# Designing a minibinder against a photolyase

A phenylalanine on a target helix, touched by two helices of the starting binder, is the most distinctive residue of this site. It belongs to deoxyribodipyrimidine photo-lyase from an Armatimonadota bacterium, and the binder is a 63-residue miniprotein.

Target sequence: MKQVVWLLEDSLGPIDPALKALTEAPAVYIYDEERLRTHPTSFKRLFFIYESLVETFAGRSAPCEIRRGNLVREMIDFCRKYGAEEIHVTRSPSPAYRLWTEQLRHTLVVVEYAPETLVKWSGRPPRRFLELWERAYPQLLPEAGAASDEAEES

Starting binder: MFRSSLYEEALEAANPEDRKHIRKMQRFFEREGEKALKRGDFKRLMELESALNKILNEYLEFQ

Every structure and outcome here reflects how a prediction model sees the interface, and none comes from an experiment. Each trial changes the binder and is compared with the parent sequence, the best design up to that point.

## Trial 1: Glu9 to Trp

What happens when binder Glu9, in helix 1, becomes tryptophan?

Computed binding stays about level, and the parent sequence is kept. Either side chain rests against target Pro95, so the large ring finds no new partner. Elsewhere, binder Asn57 picks up target Pro115.

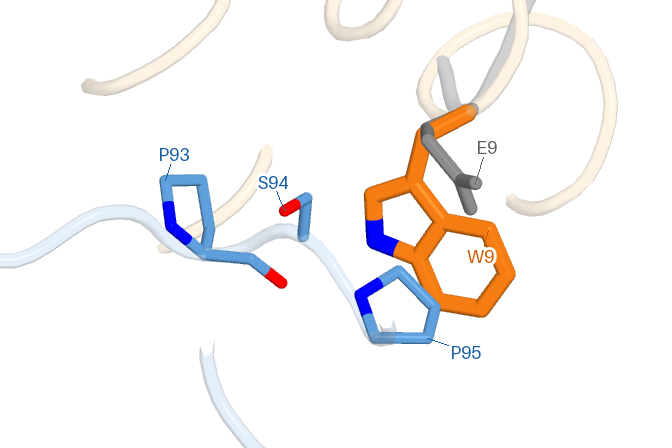
Glu9 to Trp, with the old side chain in gray, the new one in orange and target Pro93, Ser94 and Pro95 in blue. The close-ups each come from a single predicted structure, whose polar contacts are dashed; only those that persist from model to model count as bonds in the text.

## Trial 2: Asp18 to Ile

How does isoleucine fare in place of Asp18 in helix 2?

The modelled interface deteriorates, so Asp18 stays. Aspartate lies against target Arg128 and Phe129 and hydrogen-bonds to the Phe129 backbone. Isoleucine keeps only the packing against Phe129. Its hydrocarbon side chain cannot accept a hydrogen bond, which probably contributes to the decline.

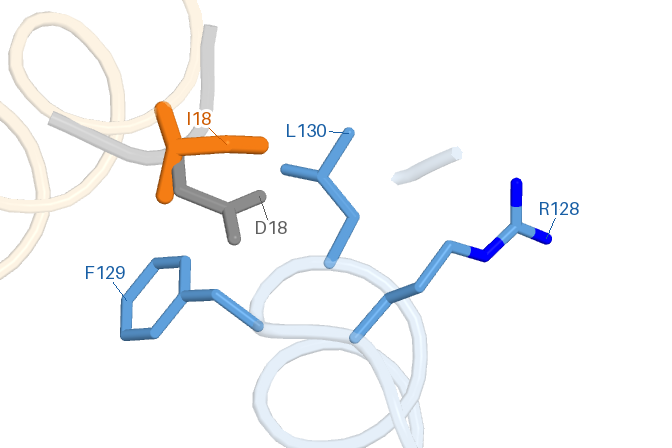
Asp18 to Ile beside target Arg128, Phe129 and Leu130.

## Trial 3: Met25 to Tyr

What follows from changing Met25 to Tyr in helix 2?

Computed binding goes down, and the change is dropped. Tyrosine keeps methionine's contacts with target Phe129 and Trp133 and adds Leu130, so the local contacts do not explain the result. A rigid ring may shift the binder: its Leu6 loses target Asp10, and its Phe28 loses target Leu140.

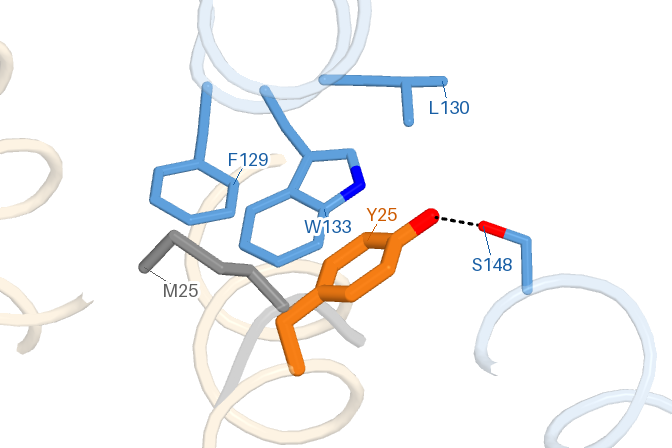
Met25 to Tyr near target Phe129, Leu130 and Trp133.

## Trial 4: Asn15 to Asp, Asn53 to Asp, Ile55 to Ser, Glu61 to Gln

What comes of pairing a loop change at position 15 with these changes in helix 3?

The variant is far inferior by the score and is discarded. Binder Ile55 nestles among target Leu118, Phe129, Leu132, Trp133 and Ala136, a hydrophobic patch that small, polar serine only grazes. Gln61 loses the salt bridge to target Arg91, while Asp15 gains one to target Arg128. Asp53 stays against target Asp10, bringing like charges together. Lost hydrophobic packing is a plausible cause, but this trial cannot separate the changes.

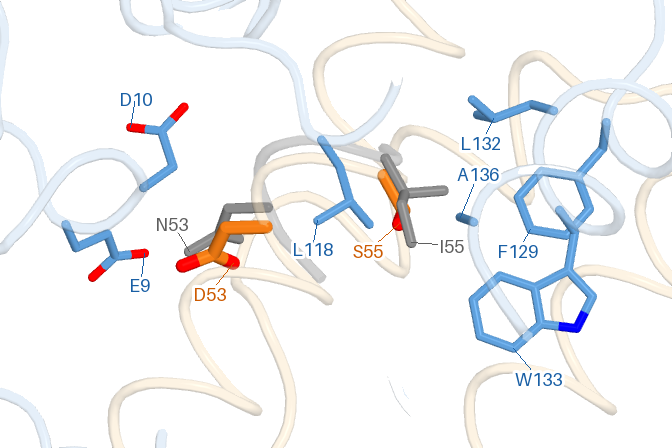
Ile55 to Ser and Asn53 to Asp, with target Asp10, Leu118, Phe129, Leu132 and Trp133.

## Trial 5: Glu17 to Asn, Ile22 to Val, Lys24 to Met, Glu34 to Asp

How does the design respond to these changes along helix 2?

It is about equal by the score, and none is kept. Val22 touches target Phe129 as isoleucine does, and Met24 reaches target Trp133. Positions 17 and 34 give up only glancing contacts with target Arg128 and Lys44, while binder Glu58 loses a hydrogen bond to the target Leu118 backbone. Small gains and losses may cancel.

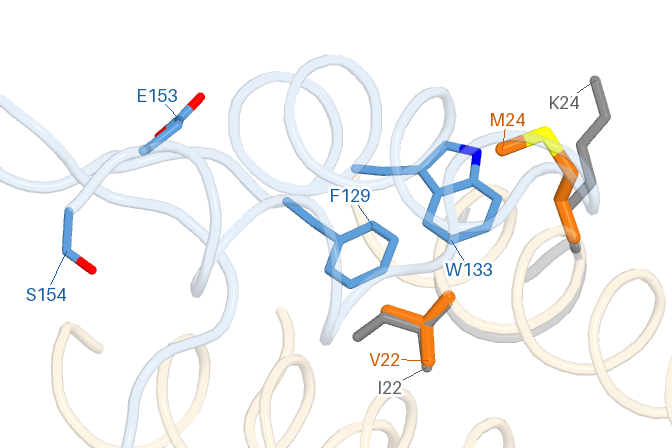
Lys24 to Met and Ile22 to Val near target Phe129, Trp133 and Glu153.

## Trial 6: Phe2 to Met, Phe29 to Tyr, Glu34 to Lys, Glu61 to Leu

What is the effect of these changes across the opening loop and helices 2 and 3?

Computed binding goes down sharply, so the parent sequence stands. Binder Phe29 contacts target Trp133 and Leu140, whereas Tyr29 meets target Leu141 instead, and neighboring binder Phe28 also loses Trp133 and Leu140. Leu61 cannot form the salt bridge to target Arg91. Met2 retains target Phe48, and Lys34 has no stable partner. Disturbed aromatic packing and the missing bridge could both matter.

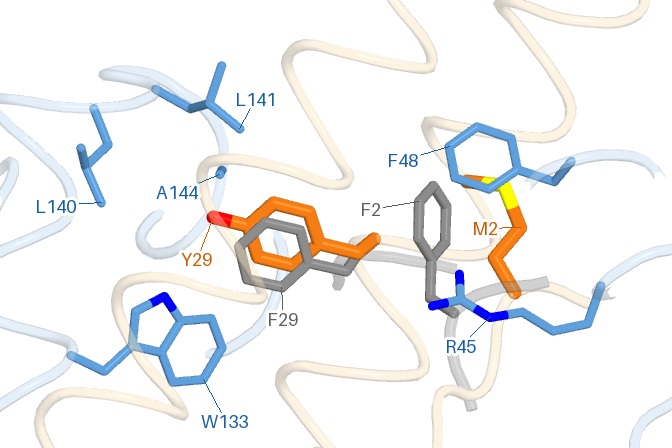
Phe2 to Met and Phe29 to Tyr, with target Phe48, Trp133, Leu140 and Leu141.

## Trial 7: Asn15 to Asp

What does Asn15 to Asp, in the loop before helix 2, do alone?

The modelled interface improves, and this variant becomes the parent sequence. Asparagine only brushes target Arg128, but the similarly sized, negatively charged aspartate forms a salt bridge with it, the likely source of the gain. Binder Asn57 also meets target Pro115. The accompanying changes in trial 4 apparently masked this benefit.

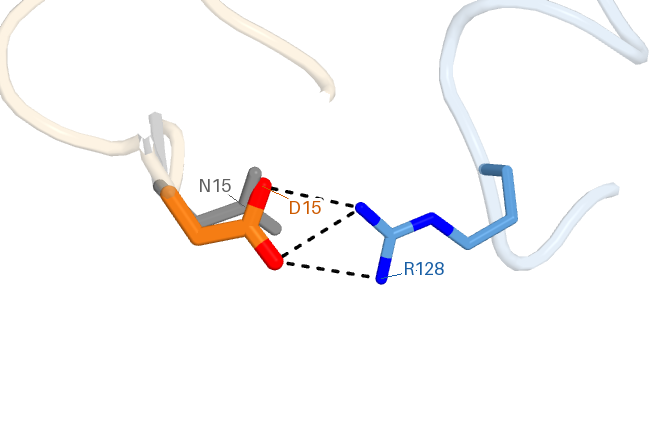
Asn15 to Asp beside target Arg128.

## Trial 8: Tyr59 to Trp

How does tryptophan compare with Tyr59 in helix 3?

Computed binding hardly moves, and tyrosine remains. Tyrosine touches only target Phe129, while the broader ring also reaches target Pro126, Arg127, Arg128 and Leu132. Binder Glu58 loses its own contact with Leu132. Wider contact need not mean stronger predicted binding.

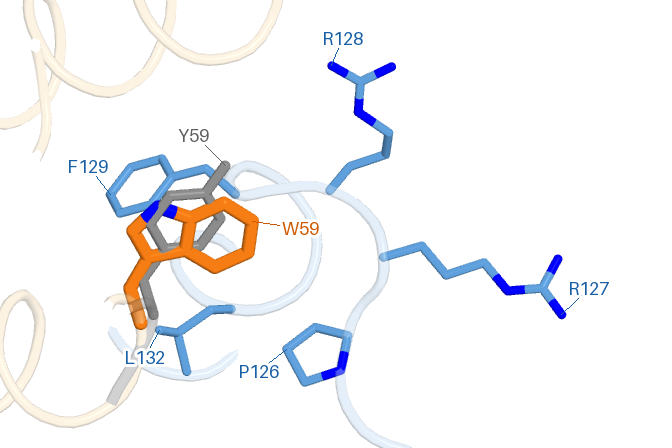
Tyr59 to Trp among target Pro126, Arg127, Arg128, Phe129 and Leu132.

## Trial 9: Leu60 to Ile

What results from Leu60 to Ile near the end of helix 3?

The modelled interface holds steady, and the change is not adopted. Both isomers lean on target Pro93, suggesting that this contact tolerates either branching pattern.

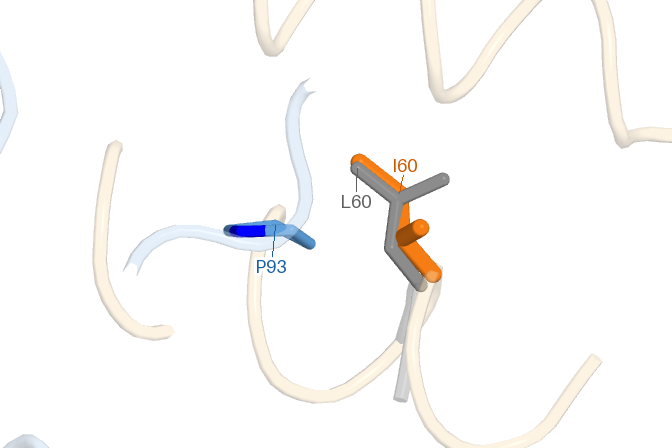
Leu60 to Ile beside target Pro93.

## Trial 10: His21 to Ile

Where does changing His21 to Ile in helix 2 leave the design?

It is roughly level by the score, so His21 stays. Isoleucine preserves the contacts with target Phe129 and Leu130 and adds Trp133. Histidine's polar ring therefore seems dispensable, though a hydrophobic replacement offers no clear advantage.

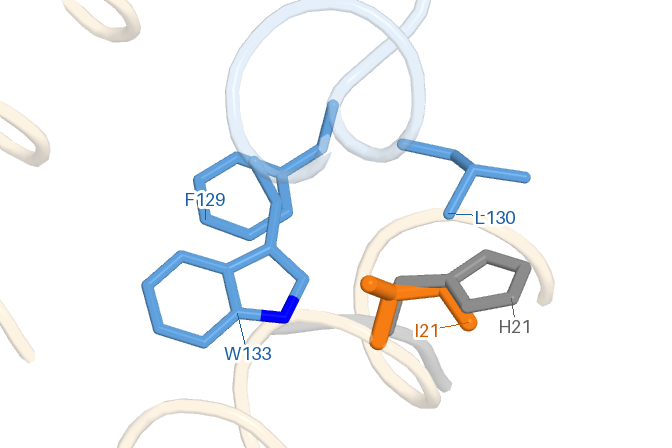
His21 to Ile near target Phe129, Leu130 and Trp133.

## Trial 11: Glu58 to Gln

What happens when Glu58 in helix 3 becomes glutamine?

Computed binding goes up, and Gln58 joins Asp15 in the parent sequence. It keeps glutamate's contacts with target Thr117 and Leu132, adds Val119, and hydrogen-bonds to the target backbone at Leu118 and Val119. A neutral amide can both donate and accept hydrogen bonds and may be easier to bury here. Glutamate bonds to the same backbone residues in the starting design, so those bonds alone may not explain the gain.

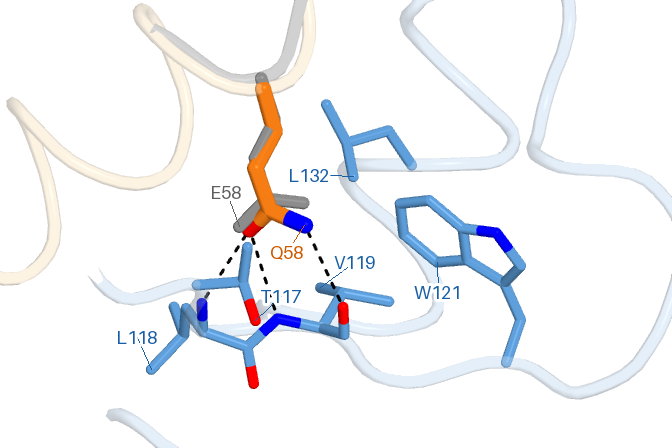
Glu58 to Gln with target Thr117, Leu118, Val119 and Leu132.

## Trial 12: Ala51 to Lys

How does lysine fare in place of Ala51 in helix 3?

Computed binding is essentially unchanged, and alanine is retained. Lysine lies against target Leu118 and Leu140, which alanine scarcely reaches. However, binder Arg44 loses its hydrogen bond to the Leu140 backbone, possibly offsetting the added packing.

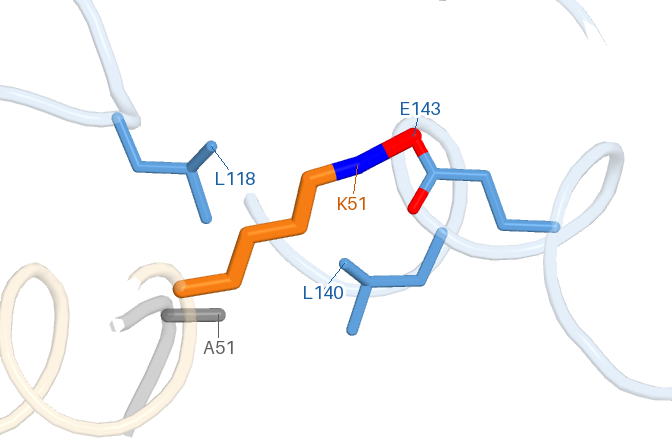
Ala51 to Lys near target Leu118, Leu140 and Glu143.

## Trial 13: Arg23 to Lys, Glu49 to Asn, Lys54 to Gln, Tyr59 to Trp

What do a change at position 23 in helix 2 and these changes in helix 3 do together?

The variant is superior by the score, and all four enter the parent sequence. Asn49 keeps target Phe48 but gives up a salt bridge to target Arg45. Gln54 still touches target Glu116, trading their salt bridge for a hydrogen bond to the target Leu118 backbone, which binder Gln58 releases. Trp59 extends beyond target Phe129 to Pro126, Arg128 and Leu132. Position 23 has no lasting target contact either way.

Elsewhere, binder Asn53 gains a hydrogen bond to the backbone of target Glu9. Trp59 alone makes little difference in trial 8, so the gain probably involves the other changes or the combination.

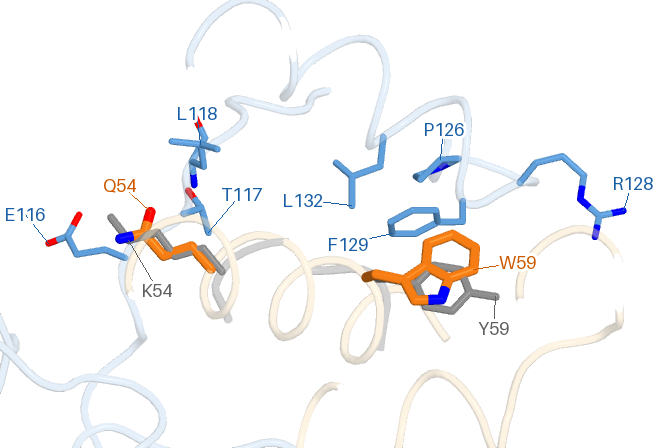
Lys54 to Gln and Tyr59 to Trp, with target Glu116, Leu118, Pro126, Arg128, Phe129 and Leu132.

## Trial 14: Glu17 to Gln

What follows from Glu17 to Gln early in helix 2?

The modelled interface is about as good as before, and Glu17 stays. Glutamate rests against target Arg128, while glutamine hydrogen-bonds to it. The new bond may merely compensate for lost charge attraction.

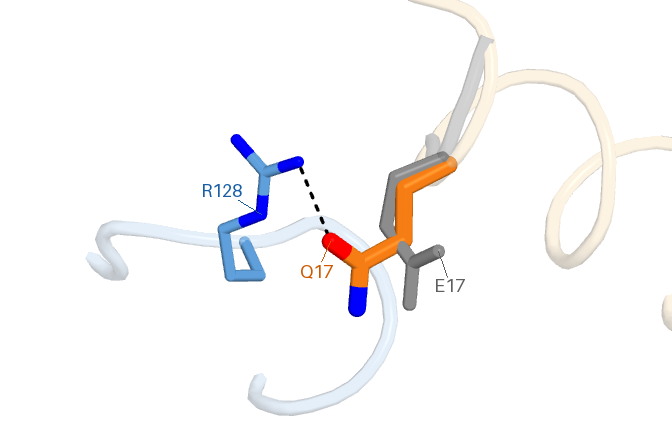
Glu17 to Gln beside target Arg128.

## Trial 15: Ile22 to Tyr, Asn49 to Ile, Gln54 to Arg, Gln58 to Met

How does the design respond to these changes in helices 2 and 3?

The modelled interface deteriorates severely, and the variant is dropped. The binder cannot be placed reliably, so its new contacts are unknown. In the parent sequence, Ile22 touches target Phe129, Asn49 touches target Phe48, and Gln54 and Gln58 bond to the target backbone. Crowding by tyrosine or loss of the amides could be responsible, but neither is isolated.

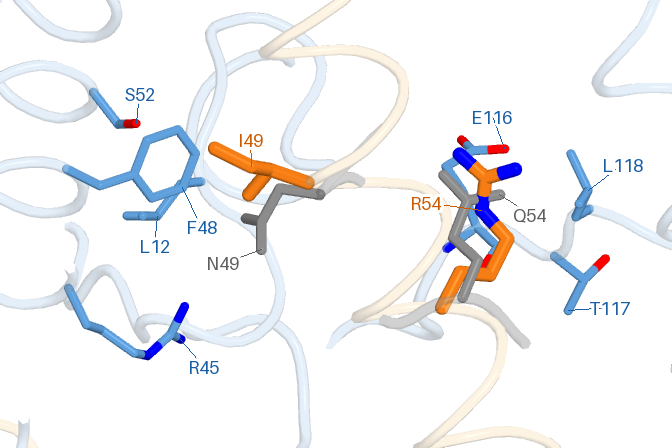
Asn49 to Ile and Gln54 to Arg, laid onto the parent sequence's pose, near target Arg45, Phe48, Glu116 and Leu118.

## Trial 16: Phe42 to Leu

What is the effect of Phe42 to Leu in helix 3?

The two designs are comparable by the score, so Phe42 is kept. Phenylalanine covers target Phe48, Glu51 and Ser52, whereas leucine meets target Glu51 and Glu55. An aromatic ring appears optional here.

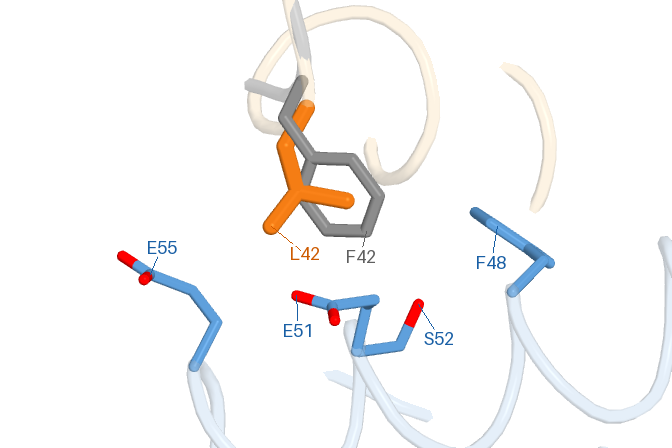
Phe42 to Leu with target Phe48, Glu51, Ser52 and Glu55.

## The resulting design

The best design comes from trial 13 and is far superior to the start by the score. It carries Asn15 to Asp, Arg23 to Lys, Glu49 to Asn, Lys54 to Gln, Glu58 to Gln and Tyr59 to Trp, and its interface is predicted with confidence.

Final binder: MFRSSLYEEALEAADPEDRKHIKKMQRFFEREGEKALKRGDFKRLMELNSALNQILNQWLEFQ

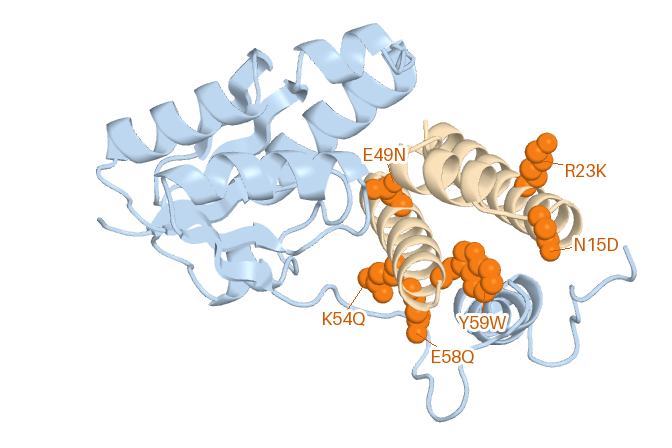
The final complex, with the target in pale blue, the binder in pale orange and side chains that differ from the start as orange spheres.

## What this target wants from a binder

The predictions favor a hydrophobic center, with binder Met25, Phe28, Phe29 and Ile55 covering the target surface around Phe129, Trp133 and Leu140. Beside it, they favor aspartates at binder positions 15 and 18 for target Arg128 and the Phe129 backbone, and a neutral amide at 58 for the target backbone near Val119. Binder Lys23, Asn49, Gln54 and Trp59 are supported only as a group. Positions 9, 17, 21, 42, 51 and 60 tolerate the replacements tried.

The predictions disfavor isoleucine at 18 and tyrosine at 25. Less certainly, because the changes come in groups, they argue against serine at 55, tyrosine at 22 or 29, replacing the amides at 49, 54 and 58 together, and removing the Glu61 salt bridge to target Arg91. Overall, they favor preserving the hydrophobic center and matching the polar groups around it over simply adding bulk.